The target is a Brix domain-containing ribosomal biogenesis protein from Methanomicrobiales.

Target sequence: MTILTTSRRPTPELRTFARDLAFALGCDHINRGKAGLRDLEVRDPVFIFLEKQQEKTMLRLEVEGEVKGEVIISTWSIESREGAMQRGIFVSDQSVYDLLARYVPVTLKDDAEGTITFDGRQRRLYRCQIAR

Starting nanobody, numbered sequentially: DVQLVESGGGLVQPGGSLRLSCAASGDISNIDSMGWYRQAPGKQRELVATITSGGSTNYADSVKGRFTISRDNAKNTVYLQMNSLRPEDTAVYYCNARERISVSVYWRYWGQGTLVTVSS

Predicted complex (target, then binder):
Amino acid sequence: MTILTTSRRPTPELRTFARDLAFALGCDHINRGKAGLRDLEVRDPVFIFLEKQQEKTMLRLEVEGEVKGEVIISTWSIESREGAMQRGIFVSDQSVYDLLARYVPVTLKDDAEGTITFDGRQRRLYRCQIAR
Amino acid sequence: DVQLVESGGGLVQPGGSLRLSCAASGDISNIDSMGWYRQAPGKQRELVATITSGGSTNYADSVKGRFTISRDNAKNTVYLQMNSLRPEDTAVYYCNARERISVSVYWRYWGQGTLVTVSS
């Protein structure tokens, strides 16, 4: 079971990003409240953590208590989606695919290097950039 | 690709000392950081100390002044010297290594853990 969350007190922009990413992944988004993550009644969870670091956003994958890796998202833009919604995230980089594909719906897509895209609610289309 | 082997755990009385070792092997040329985490029963795994390939160190507040992380580059081994041990330090201690795949993508590797028990 995959759970997506943020650091405590995220900006509105990060909160919206997180909700839309959880929507794209078909997983639960949980607000980080006072009760911390250990109070969840989920055994052996897959966590995706989103955290602002300076001007960038870190995506951290944790499986059964072990951090498996991180992806640093430099920026993203939101476009209006013209076509049908596609589930999952689309990545141009093999290293991102290899980190995530066992745990969440990820597709390797021929696109500009350092690109991650996904479809959010209300026809939002996210295009994220990572440094190469 | 990267294998981490911890050693040095054991049973010790409060106020005692232990030295943990973590030997790294495999495809280690891009490891930019190694460190120690610990997990007590029923708790989340928490950072204890890290050391970068350049020698910069970082410590959790709970262990500052008592624990020292160091590395031997020739042996690809990091150490955690734990002094003035307290019952609250009881945990399984895990070695972690971070591989920089690119400027924005990191993979992490974990050892099997070594148990430290501090008990009177």

Every structure and binding outcome here is a computed prediction, and none is measured.

Round 1: What does W107H/R108D do in the binder's CDR3 loop?

Result: The modelled interface deteriorates. In the parent, W107 rests against target helix residues S95, D98 and L99, while R108 forms a salt bridge with target E70. The variant docks differently, with H107 against target I78 and D108 near the like charge of target E79. Both the smaller ring and the charge reversal could disfavor the original site, but their effects cannot be separated. The starting design remains the parent.

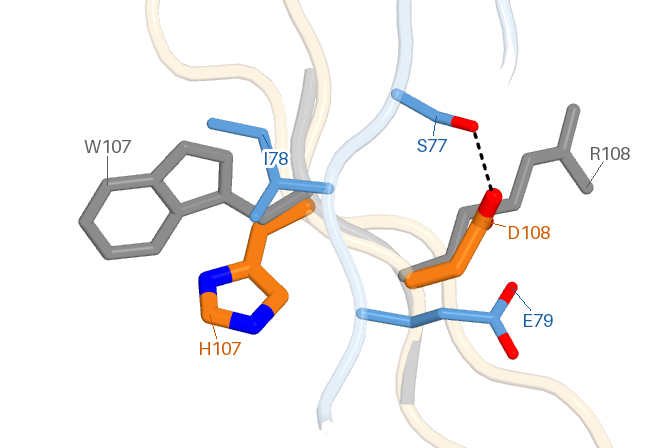
W107H/R108D near target S77, I78 and E79, with the old binder overlaid on the new pose (old side chains gray, new orange, target blue). Each close-up shows one of several predicted models, with close polar atoms joined by dashes; the text goes by what most predictions agree on, which may be fewer bonds.

Round 2: How does the binder fare with Y106N, also in CDR3?

Result: It falls far behind in the prediction. Y106 makes a backbone hydrogen bond with target E70, whereas the variant cannot be placed reliably. Asparagine could make the same bond, so its lower hydrophobicity or weaker preference for an extended strand may matter.

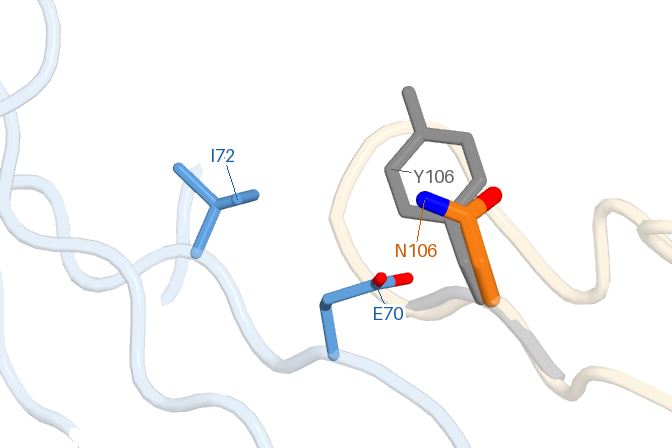
Y106N with target E70 and I72.

Round 3: What about S104I in the same loop?

Result: This mutation is predicted to weaken binding greatly. S104 pairs its backbone with target I72, nestles against target I72, I130 and A131, and hydrogen-bonds to the A131 backbone. With isoleucine, no dependable binding mode emerges, suggesting too little room for a bulky, branched side chain.

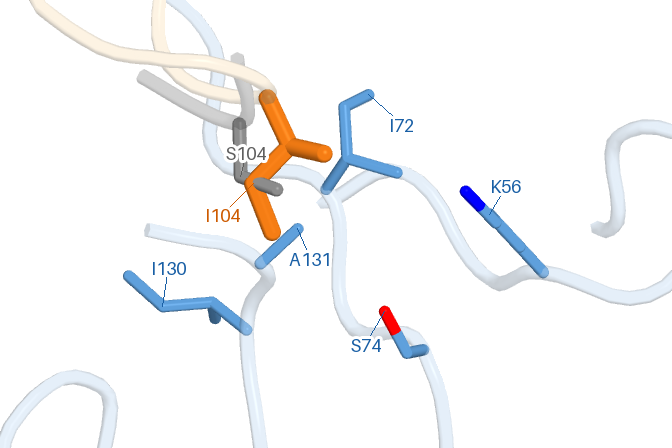
S104I overlaid on the parent's pose, near target I72, I130 and A131.

Round 4: Does I101T, earlier in CDR3, make a difference?

Result: The variant underperforms badly in silico. I101 only grazes target S95, yet with threonine the binder's placement becomes uncertain. So slight a contact does not explain the size of the loss.

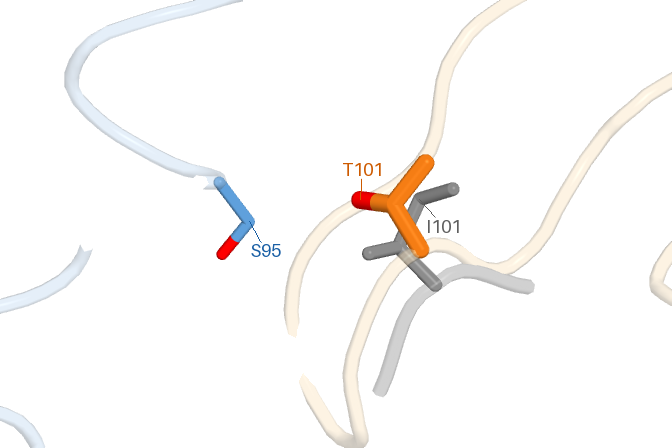
I101T beside target S95.

Round 5: What happens when the binder carries Y106I?

Result: The prediction is essentially unchanged, and the parent stays. Isoleucine keeps the backbone hydrogen bond to target E70. An aromatic ring thus appears dispensable, and a hydrophobic, strand-favoring residue may supply what asparagine lacks.

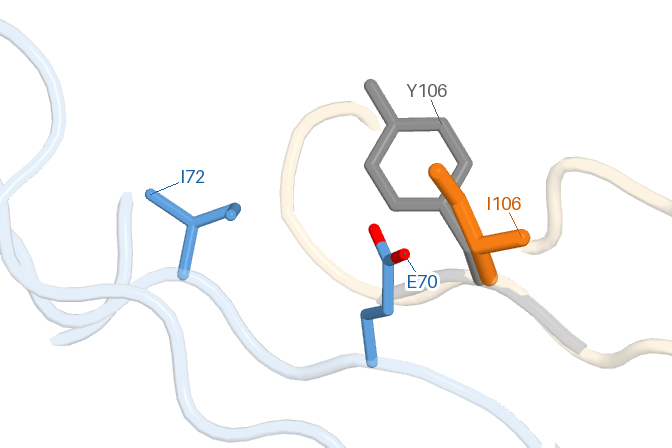
Y106I with target E70 and I72.

Round 6: How does S102R in CDR3 turn out?

Result: It is computed to be strongly unfavorable. S102 has no consistent contact with the target, and the arginine variant has no well-defined docking position. No lost contact accounts for this, though the added bulk or charge may disturb the loop.

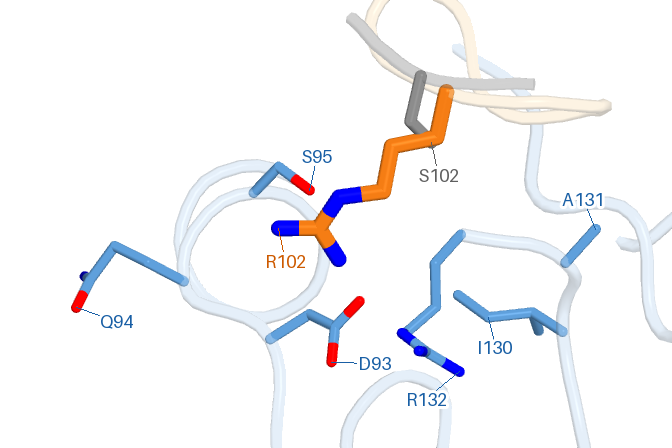
S102R overlaid on the parent's pose, near target D93, S95 and R132.

Round 7: And V103R, one position along?

Result: The modelled interface deteriorates sharply. V103 lies against R132, the last residue of the target sequence, while the variant cannot be positioned with confidence. Repulsion between the two arginines is a plausible cause.

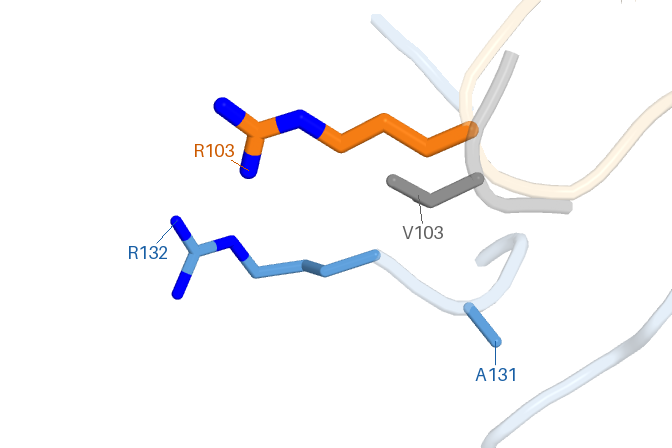
V103R with target A131 and R132.

Round 8: What does Y106F do to the binder?

Result: It comes out ahead in the prediction and becomes the parent. The backbone bond to target E70 persists, so the contacts do not explain the gain. Only a hydroxyl is removed, which suggests that a less polar ring suits this spot beside the target strand.

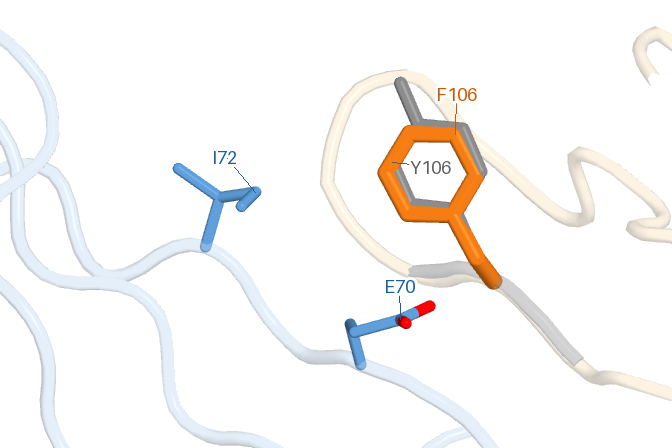
Y106F with target E70 and I72.

Round 9: How does R108H affect this new parent?

Result: The mutation is predicted to strengthen binding and is carried forward. Like arginine, histidine lies along target V67, K68 and E70 and pairs its backbone with K68. The salt bridge to E70 gives way to a hydrogen bond, so a compact polar side chain seems to serve without needing a full positive charge.

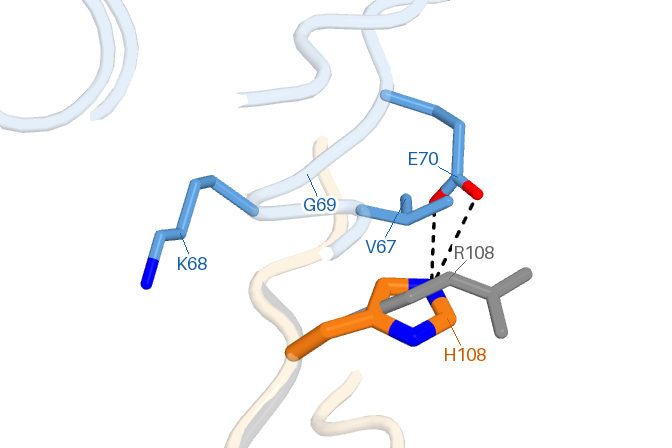
R108H alongside target V67, K68, G69 and E70.

Round 10: What follows from combining S104T/F106W in CDR3?

Result: The pair underperforms in silico and is dropped. T104 stays paired with target I72, but loses contact with target A131 and hydrogen-bonds to the target I130 backbone instead. W106 adds contact with target E70 and I72, while binder V105 shifts from target S95 to V71. The larger side chains may displace the loop, though neither can be blamed alone.

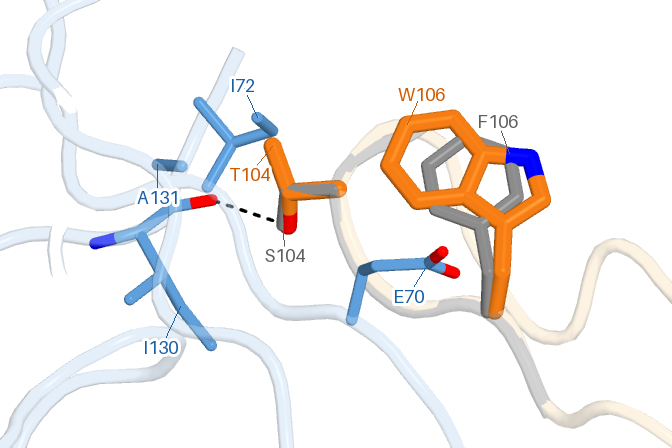
S104T/F106W with target E70, I72, I130 and A131.

Round 11: Where does V103Q leave the binder?

Result: It is about level in the prediction and is not retained. Glutamine keeps the contact with target R132 and also reaches A131, while binder S104 gains a hydrogen bond to the target I72 backbone. Tolerance of a longer, neutral residue fits the idea that arginine's charge is the difficulty here.

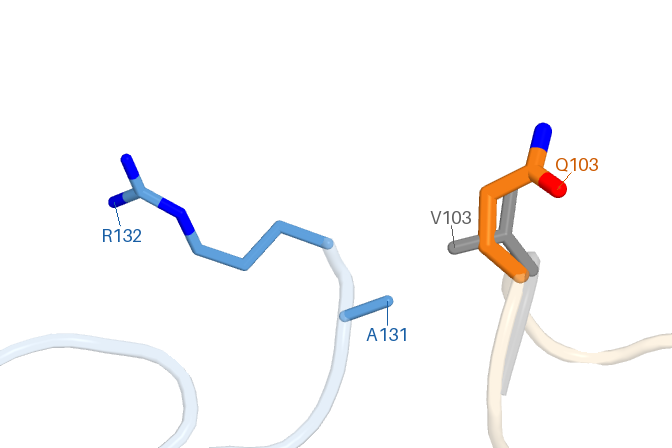
V103Q with target A131 and R132.

Round 12: What is the effect of D32E/S104G, spanning CDR1 and CDR3?

Result: The modelled interface improves, and both mutations enter the parent. Binder position 32 has no lasting target contact before or after. G104 keeps the backbone pairing with target I72 but gives up serine's other contacts. Meanwhile binder R98 gains a salt bridge to target E70, V103 reaches target A131, and V105 moves from target S95 to V96. Removing a side chain may let the loop settle better, but a contribution from D32E cannot be excluded.

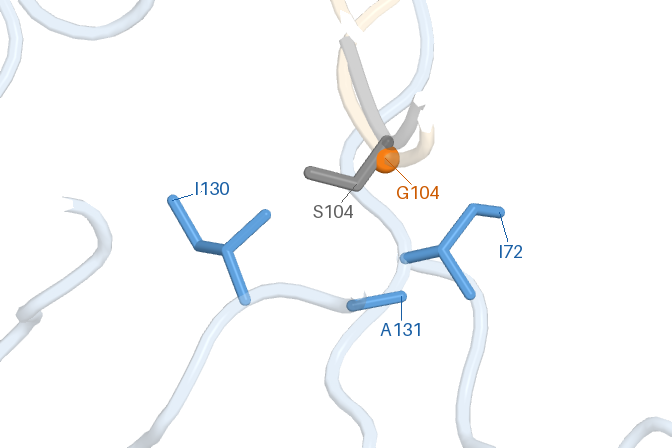
S104G with target I72, I130 and A131.

Round 13: How does the binder respond to I101V/G104P?

Result: The combination is computed to be highly unfavorable. V101 lacks isoleucine's faint contact with target S95. P104 sits against target D93 and I130 without the backbone bond to I72, and binder V103 loses target A131 and R132. A new hydrogen bond from binder R100 to the target R132 backbone does not compensate. Proline has no amide hydrogen and restricts the backbone, making it the likelier cause.

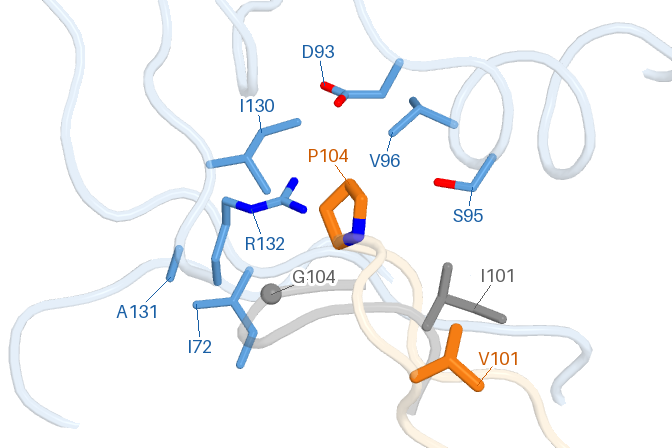
I101V/G104P near target I72, D93, S95, I130 and R132.

Round 14: What does I101V do on its own?

Result: Predicted binding stays about the same, so the parent is kept. V101 now leans on target S95, which binder S102 and V105 also engage, while V103 loses target A131. This neutral result points to G104P as the source of the previous loss. Because valine and threonine are similar in shape, it also suggests that polarity is the trouble with I101T.

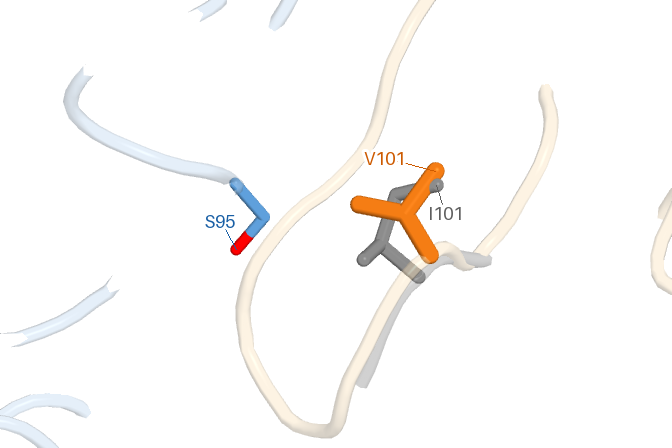
I101V beside target S95.

Round 15: What comes of V103A/G104T in CDR3?

Result: The variant comes out behind in the prediction and is set aside. A103 only brushes target R132 and no longer reaches A131. T104 keeps the backbone pairing and adds contacts with target I72 and I130, but binder V105 trades target V96 and I130 for S95. Both variants containing T104 underperform, which is consistent with crowding, although neither isolates it.

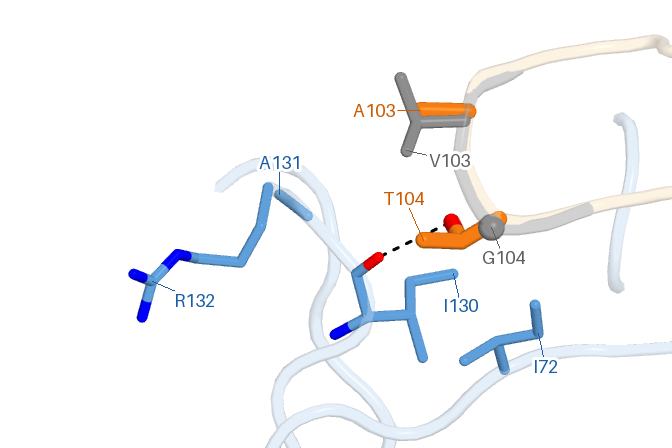
V103A/G104T with target I72, I130, A131 and R132.

The best design overall is the one from round 12, carrying D32E/S104G/Y106F/R108H. It far outperforms the starting nanobody in silico, and its interface is predicted with confidence.

Final sequence: DVQLVESGGGLVQPGGSLRLSCAASGDISNIESMGWYRQAPGKQRELVATITSGGSTNYADSVKGRFTISRDNAKNTVYLQMNSLRPEDTAVYYCNARERISVGVFWHYWGQGTLVTVSS

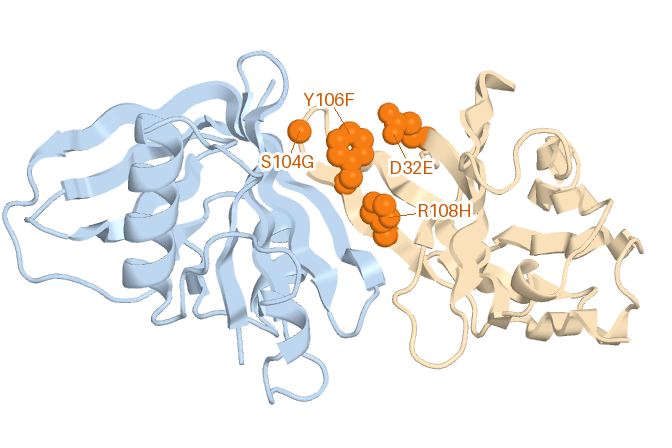
The final complex, with the target pale blue, the binder pale orange and side chains that differ from the start as orange spheres.

What does this target want from a binder?

The predictions favor a CDR3 that runs alongside the target's strand, with the backbones of binder positions 104, 106 and 108 bonded to target I72, E70 and K68, respectively. Position 104 does best when very small, with glycine in the best design, though its gain is seen only together with D32E. Position 106 favors a hydrophobic residue, phenylalanine above the others tried. At 108, a histidine that hydrogen-bonds to target E70 is preferred to arginine, and binder R98 supplies a salt bridge to that glutamate in the final model.

Around this core, binder V105 meets target V96 and I130, and the large ring of W107 covers target S95, D98 and L99. The framework also takes part, although no round tests it: Q44 hydrogen-bonds to target R38, R45 forms a salt bridge with target E66, and W110 rests on target E66 and V67.

The predictions also favor keeping binder position 101 hydrophobic and 103 uncharged. They argue against arginine at 102 or 103, branched residues or proline at 104, asparagine at 106, and the W107H/R108D combination.